Student: The target is an antibiotic biosynthesis monooxygenase from the Terrabacteria group.

Target sequence: MIARVWKGWTSRDNANAYETLLREEIFPGFTKIDGYCGSTIYRGEEHQEEIEFMITSFFNSLDAIKAFAGQDDYDIAVIEPEAEALLSRGDSHAKHYELREAFQLEAFEEKNR

Starting minibinder: GDVVLELLAEYGRSAWRIILLARRLVREEFGEDDEEVLDRVLEYVYEHKDEFPEFEDLMEFVENEVREYVRRLREQ

Folding the sequences together gives this model.
């Protein structure tokens, strides 16, 4: 399994809208890719009027990543127009890491509440 | 594979603009996501893609003509 990691930044005013866009429109669209395994959203603290996001998407193969992001330039970021409108800046490239261990925390698997 | 993979093979990562716009059109007209309708809509886009050699003209087709197609599907 491969983690595809990308960082983007929003203003404070756009941060909640960006999370909603990811949750409700962008990630559901990724489920169409055979080999997409899910995503996580990490929201940082505000620094200099920007909020950093780290987005990690998991794929079971490099071929799935190439189908998702492009055959020749698969490390170039996929930034949807609606996301681009909410972002102040973002990484031009995603980074890929082989998943070696997923040490589960039972708190992640419990219902929120 | 399916039509999403065919669009990605044709347009690369720019295909996500088509796929997400189509999903939004279906949600707007049906009031919720409907994966079966979305697949029909994306197939319709794929059948007409060669009429629009410029990608931005294809996007305009999706925004306008495909919205009409979605409305017709809802009325069935």
């Amino acid at each position: 399994m491969i983690a595809r990691v990308w960082k983007g930044w929003t203003s404070r005013d756009n941060a909640n809208a960006y999370e909603t866009l990811l949750r409700e429109e962008i990630f559901p669209g990724f489920t169409k890719i055979d080999g997409y395994c899910g995503s996580t959203i990490y929201r940082g603290e505000e620094h200099q009027e920007e909020i950093e996001f780290m987005i990690t998407s998991f794929f079971n193969s490099l071929d799935a990543i190439k189908a998702f992001a492009g055959q020749d330039d698969y490390d170039i970021a996929v930034i949807e127009p609606e996301a681009e409108a909410l972002l102040s800046r973002g990484d031009s490239h995603a980074k890929h890491y082989e998943l070696r261990e997923a040490f589960q925390l039972e708190a992640f698997e419990e219902k929120n509440r | 594979g399916d039509v999403v993979l065919e669009l990605l093979a044709e347009y690369g990562r720019s295909a996500w603009r088509i796929i997400l716009l189509a999903r939004r059109l279906v949600r707007e007209e049906f009031g919720e996501d409907d994966e079966e309708v979305l697949d029909r809509v994306l197939e319709y886009v794929y059948e007409h893609k060669d009429e629009f050699p410029e990608f931005e003209d294809l996007m305009e087709f999706v925004e306008n003509e495909v919205r009409e197609y979605v409305r017709r599907l809802r009325e069935q």

Tutor: The structures and binding effects discussed here may be plausible, but all are computed rather than measured.

Student: What happens with L38→V in the binder?

Tutor: The modelled interface improves, and this candidate becomes the current lead. The starting design has no reliable placement on the target, whereas this one does. V38, in the binder's third helix, makes no consistent target contact, so contacts do not explain the gain.

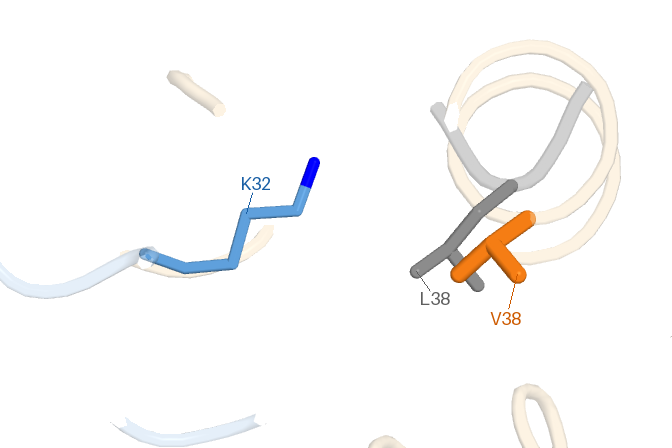
L38→V near target K32, with the old side chain gray, the new one orange and the target blue. In every panel, a dashed line is a polar contact in that particular model; a bond that most other predictions lack is treated as absent in the text.

Student: Building on V38, what about R17→Q/D39→F?

Tutor: It is a much poorer predicted binder, with no dependable placement. In the lead, binder R17 in the second helix rests against target P81, and binder D39 in the third forms a salt bridge with target K32. Phenylalanine cannot keep that charge pairing, though either edit could be responsible.

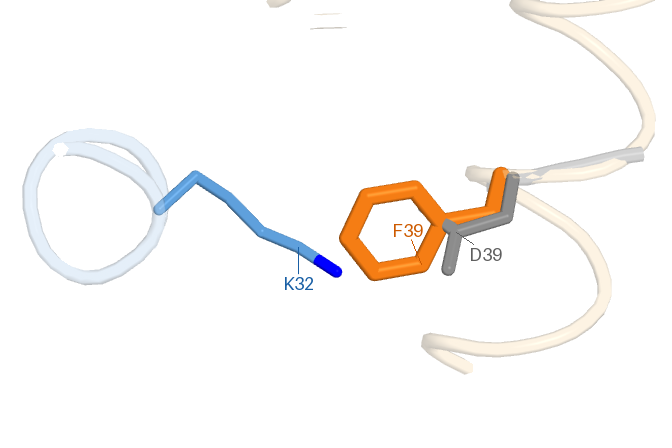
D39→F beside target K32, overlaid on the earlier design's pose.

Student: And R13→K/W16→I?

Tutor: The predicted effect is strongly negative, and the binding position becomes uncertain. Binder R13, in a loop, hydrogen-bonds to the backbone of target A69 and D73 and pairs with D73's charge. Binder W16, in the second helix, lies against target G29, F30, I33, F68 and V78. Both sets of contacts are at stake together.

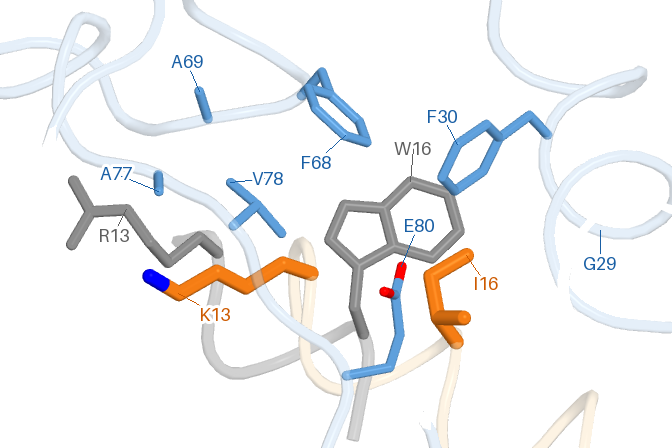
R13→K/W16→I with target F30, F68, A69 and V78.

Student: What does R13→G do?

Tutor: It is expected to hurt badly, leaving no settled pose. Besides its polar bonds, the arginine packs against target A69, I76 and V78. Glycine removes the whole side chain and may also loosen the loop.

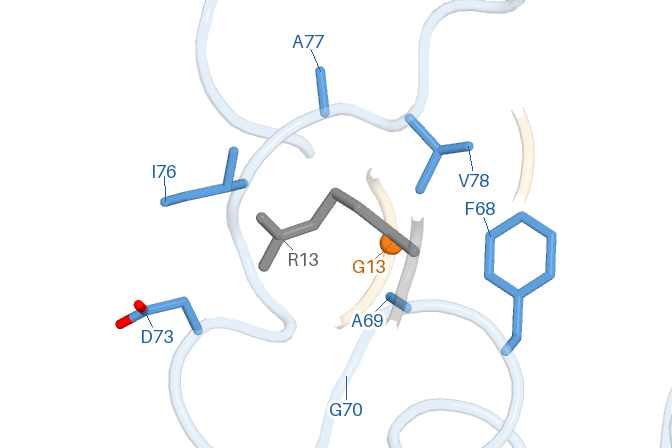
R13→G among target A69, D73, I76 and V78.

Student: How does R23→Y/R27→H fare?

Tutor: The modelled interface deteriorates sharply, with no clear docking position. In the lead's second helix, R23 touches target P28 and G29, while R27 makes a salt bridge and a hydrogen bond to target E24. The rings may lack the necessary reach or charge, but their effects are not separated.

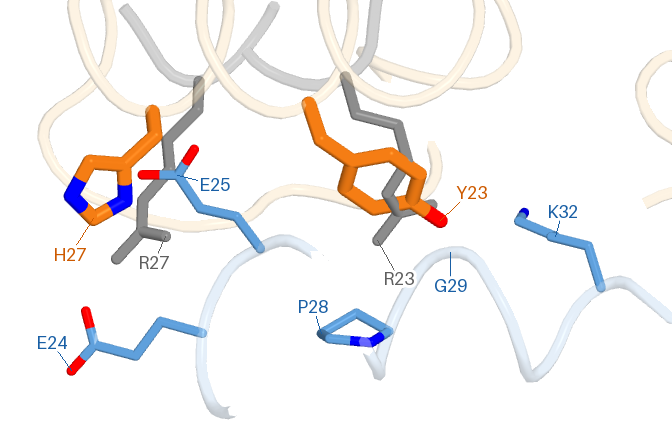
R23→Y/R27→H near target E24, P28 and G29.

Student: What about L5→A/W16→I?

Tutor: Predicted binding is about unchanged, so the lead stays. Binder L5, in the first helix, only grazes target K32 and I33, and alanine makes no lasting contact. Binder I16 keeps just target I33 and F68. Elsewhere, binder I19 and V38 gain packing on target G29 and K32, while binder R23 and R24 lose theirs on target G29 and E82. These shifts may cancel out.

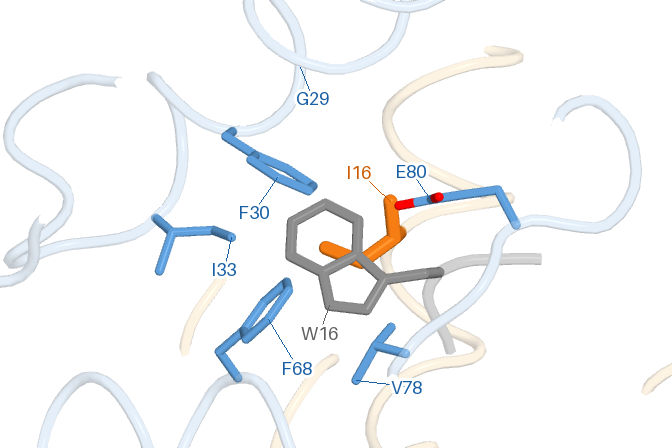
W16→I facing target F30, I33 and F68.

Student: And R13→A/R27→F?

Tutor: This is predicted to weaken binding greatly, and no reliable pose emerges. The binder gives up the arginines that pair with target D73 and E24. Neither replacement offers a charge or side-chain hydrogen bonds, which plausibly explains the loss.

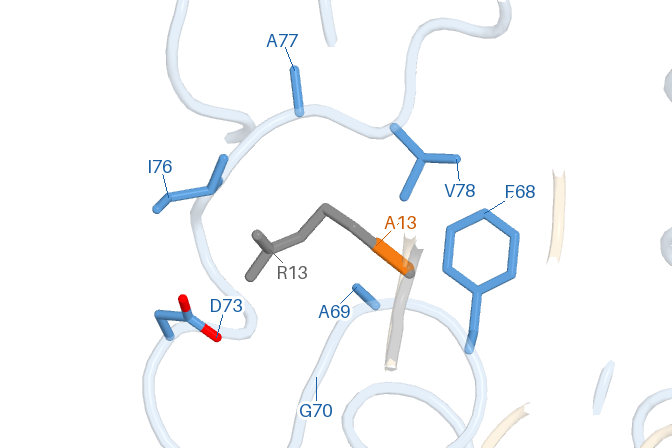
R13→A near target A69, D73 and I76, superimposed on the earlier pose.

Student: How about R13→H/D39→E?

Tutor: It is a far poorer predicted binder, without a convincing placement. Glutamate keeps the charge that binder D39 presents to target K32, but adds length. Histidine is shorter than arginine and mostly neutral, so it may pair poorly with target D73. Neither edit is isolated here.

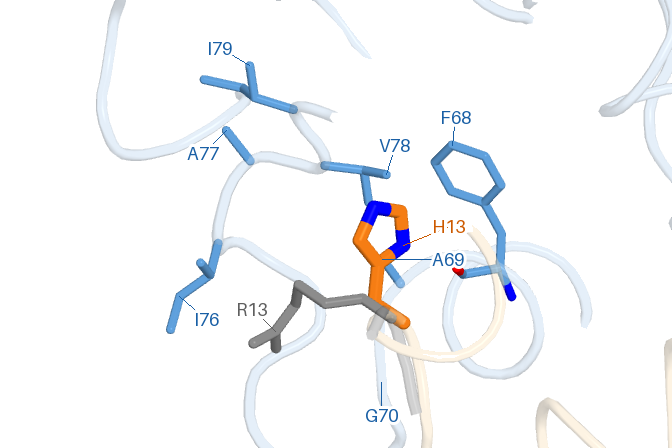
R13→H near target A69, I76 and V78, placed on the earlier pose.

Student: What comes of R17→K/R27→M?

Tutor: The predicted effect is heavily negative, and the pose is uncertain. Lysine stays positive but reshapes the side chain that meets target P81. Methionine cannot reproduce binder R27's salt bridge to target E24 or its hydrogen bond to that backbone. Either could matter.

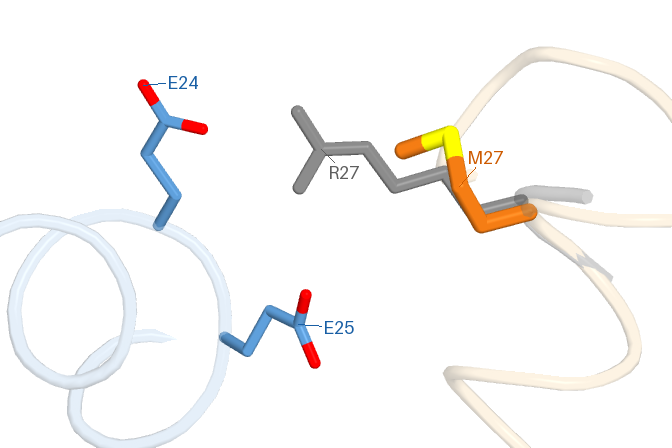
R27→M beside target E24 and E25, overlaid on the earlier pose.

Student: What does R13→K do alone?

Tutor: It is expected to hurt severely, enough to leave the binder without a trustworthy pose. Positive charge is apparently insufficient. Arginine's broad guanidinium group can donate hydrogen bonds in several directions, which probably suits the backbone of target A69 and D73.

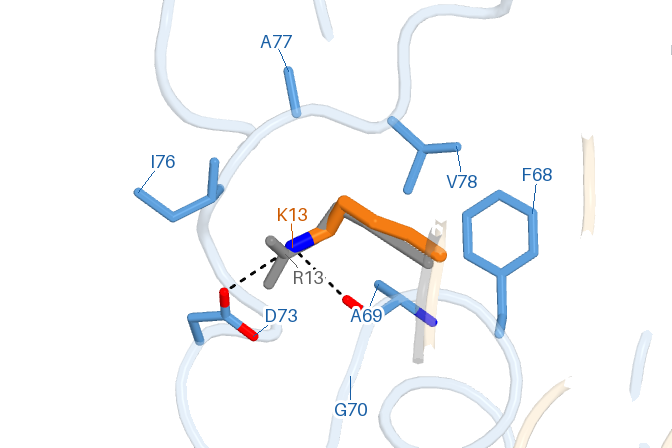
R13→K with target A69, D73, I76 and V78.

Student: And W16→I alone?

Tutor: The modelled interface deteriorates greatly, losing its defined arrangement. Tryptophan spans the hydrophobic patch around target F30, I33, F68 and V78 and hydrogen-bonds to F68's backbone. Isoleucine is smaller and has no side-chain donor. Since it is tolerated alongside L5→A, its effect seems to depend on its surroundings.

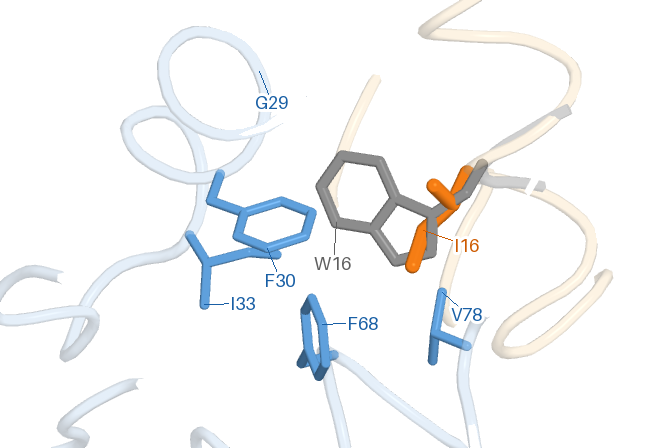
W16→I against target F30, I33, F68 and V78, set on the earlier pose.

Student: What about W16→V?

Tutor: This too is predicted to weaken binding sharply, with no clear placement. Valine is smaller still, and presumably covers too little of the patch that tryptophan occupies in this lead.

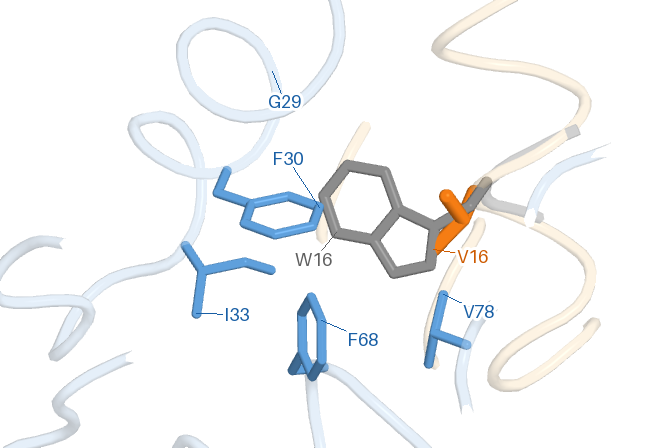
W16→V near target F30, I33 and F68, superimposed on the earlier pose.

Student: How does L20→I/Y69→F turn out?

Tutor: It is a better predicted binder and becomes the current lead, keeping V38. Binder I20, in the second helix, touches target I26 and E80 just as leucine does. Binder position 69, in the fourth helix, has no consistent target contact either way. Binder R27 gains packing on target E24, while binder R24 loses its salt bridge to target E82. These changes do not clearly explain the gain or assign it to either edit.

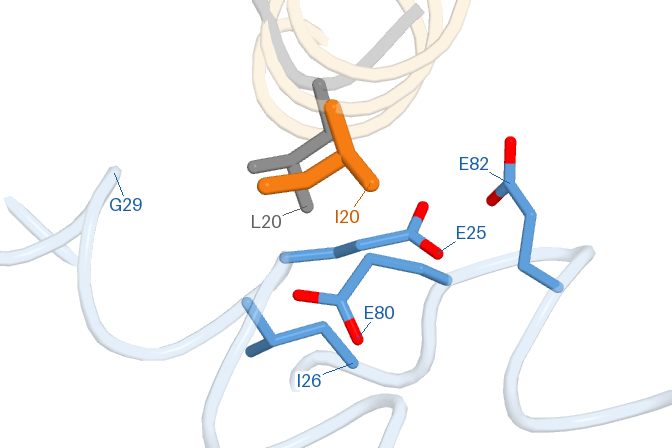
L20→I beside target I26 and E80.

Student: From that lead, what does W16→I/E35→D do?

Tutor: The predicted effect is strongly negative. Binder I16 retains target F30, I33 and F68, but loses G29, V78 and the hydrogen bond. In the binder's third helix, D35 has a backbone hydrogen bond to target K32 in place of E35's salt bridge. Binder R13 also loses packing on target A69 and I76. These losses may outweigh binder I19's new contacts with target G29 and K32 and the restored bridge to target E82.

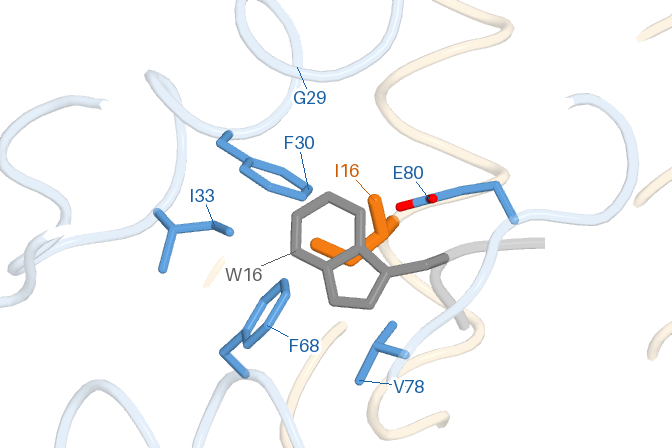
W16→I among target G29, F30, I33, F68 and V78.

Student: And L8→Q/R13→K?

Tutor: That candidate is a much poorer predicted binder, with no settled position. Binder L8, in the first helix, packs against target I33, and glutamine makes that spot polar. However, R13→K alone is very damaging in the earlier lead, so disturbing the bonds to target A69 and D73 could suffice.

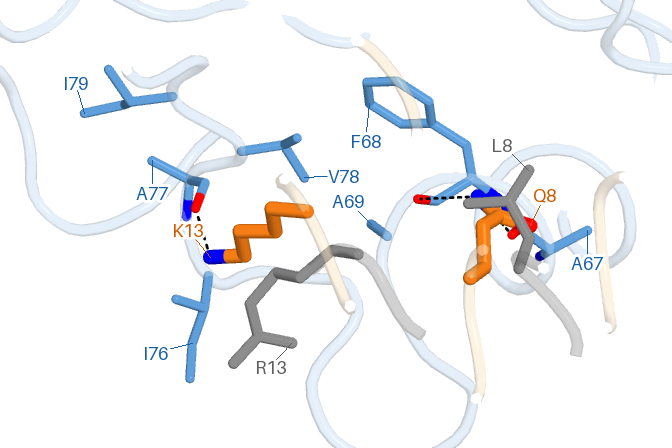
L8→Q/R13→K with target A67, A69, I76 and V78.

Student: What about V4→E?

Tutor: It is expected to hurt a great deal, and the pose becomes unreliable. Binder V4, in the first helix, leans on target K32. Glutamate might seem a natural partner for lysine, but this contact probably uses the lysine's hydrocarbon stem, which suits valine better.

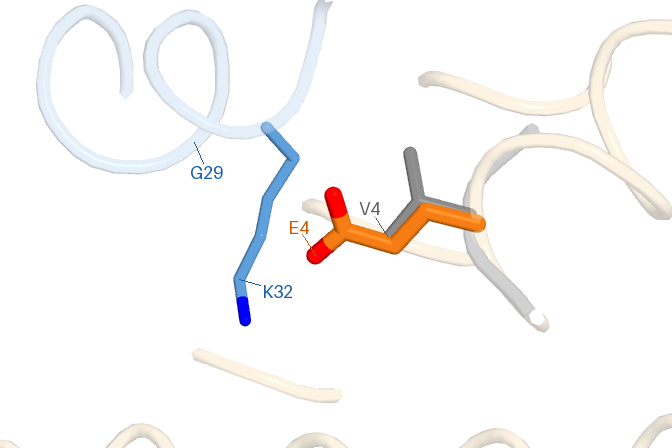
V4→E near target G29 and K32, overlaid on the earlier pose.

Student: What happens with L8→Q/W16→I?

Tutor: The modelled interface improves greatly, making this the current lead. Binder position 8 moves its contact from target I33 to A67, and binder I16 covers target F30, I33 and F68, a smaller footprint than tryptophan's. Binder R13 gains a hydrogen bond to the backbone of target A77, and binder I19 reaches target G29 and K32, although binder L5, R23 and R24 shed some packing.

The same I16 and I19 contacts appear with W16→I/E35→D, so they cannot be the whole explanation. Q8 and I16 may together allow a better fit, but Q8 is never tested alone.

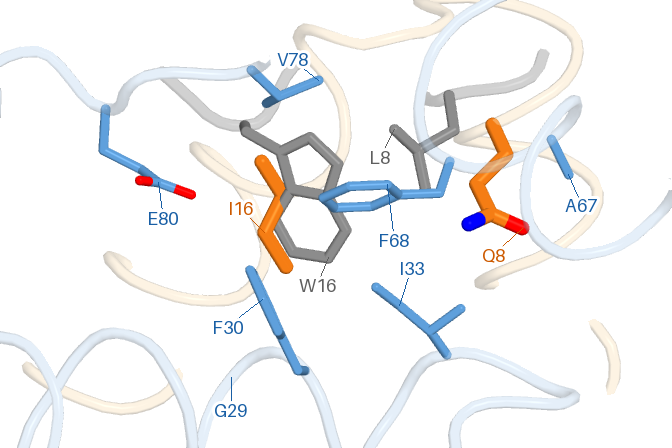
L8→Q/W16→I with target F30, I33, A67 and F68.

Student: With those in place, how does I20→W/R27→L do?

Tutor: It is predicted to weaken binding. Binder W20 keeps target I26 and E80, adds F30, I79 and P81, and hydrogen-bonds to I26's backbone. Yet binder L27 loses the hydrogen bond to target E24, binder R13 loses target A77, and binder R17 loses target P81. The bulky ring may displace its neighbours, or the missing arginine may be the cost.

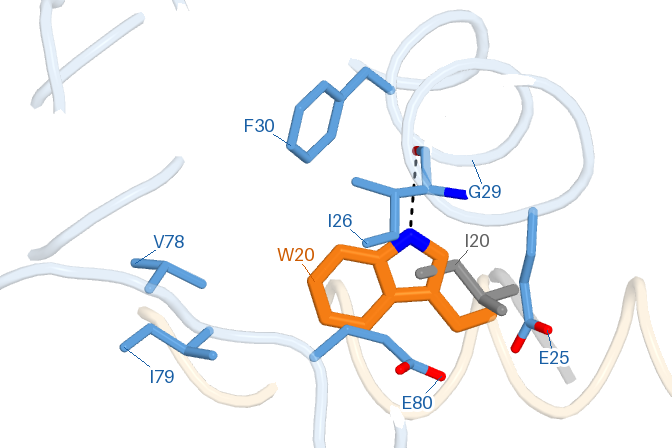
I20→W among target I26, F30, I79 and E80.

Student: And I16→K/I20→V?

Tutor: The modelled interface deteriorates severely, leaving no credible pose. Lysine brings a charge to the hydrophobic patch of target F30, I33 and F68, while valine trims the side chain meeting target I26 and E80. Burying the charge is a likely penalty, though the edits are not separated.

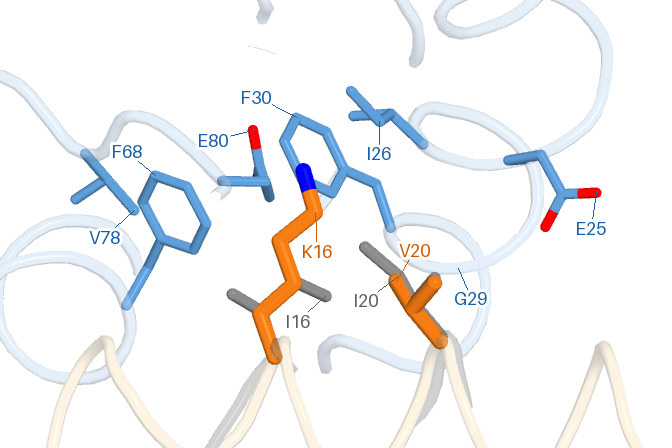
I16→K/I20→V near target I26, F30, F68 and E80, placed on the earlier pose.

Student: Which design is best overall?

Tutor: The one carrying L8→Q/W16→I/L20→I/L38→V/Y69→F. It is a far better predicted binder than the start, with a confidently modelled interface.

Its sequence: GDVVLELQAEYGRSAIRIIILARRLVREEFGEDDEEVVDRVLEYVYEHKDEFPEFEDLMEFVENEVREFVRRLREQ

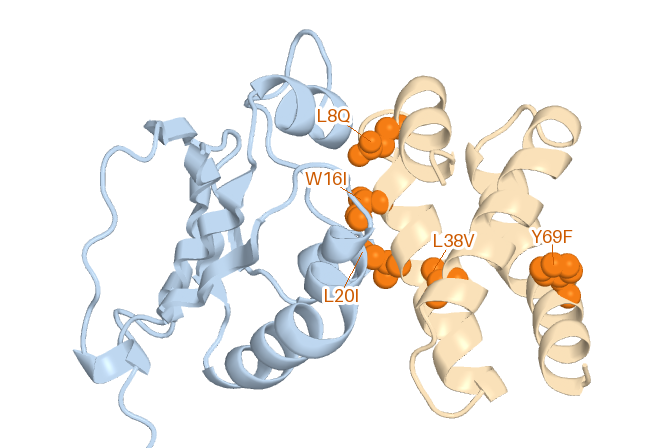
The final complex, with the target pale blue, the binder pale orange and side chains that differ from the start as orange spheres.

Student: What does this target want from a binder?

Tutor: The predictions favor a hydrophobic centre on the binder's second helix: I16 against target F30, I33 and F68, I19 against target G29 and K32, and I20 against target I26 and E80. Isoleucine at 16 comes out ahead of tryptophan only alongside binder Q8, which touches target A67.

Around that centre they favor arginines. The clearest case is binder R13, which bonds to the backbone of target A69, D73, I76 and A77. Binder R17 meets target P81, R23 meets target P28 and T31, R24 meets target E25 and E82, and R27 meets target E24, though none of these is tested singly. Target K32 takes both nonpolar packing from binder V4 and V38 and salt bridges from binder E35 and D39.

The predictions argue against replacing binder R13, putting an acid at position 4 or shrinking W16 on its own. Less directly, they disfavor a charge at position 16 and the loss of R27.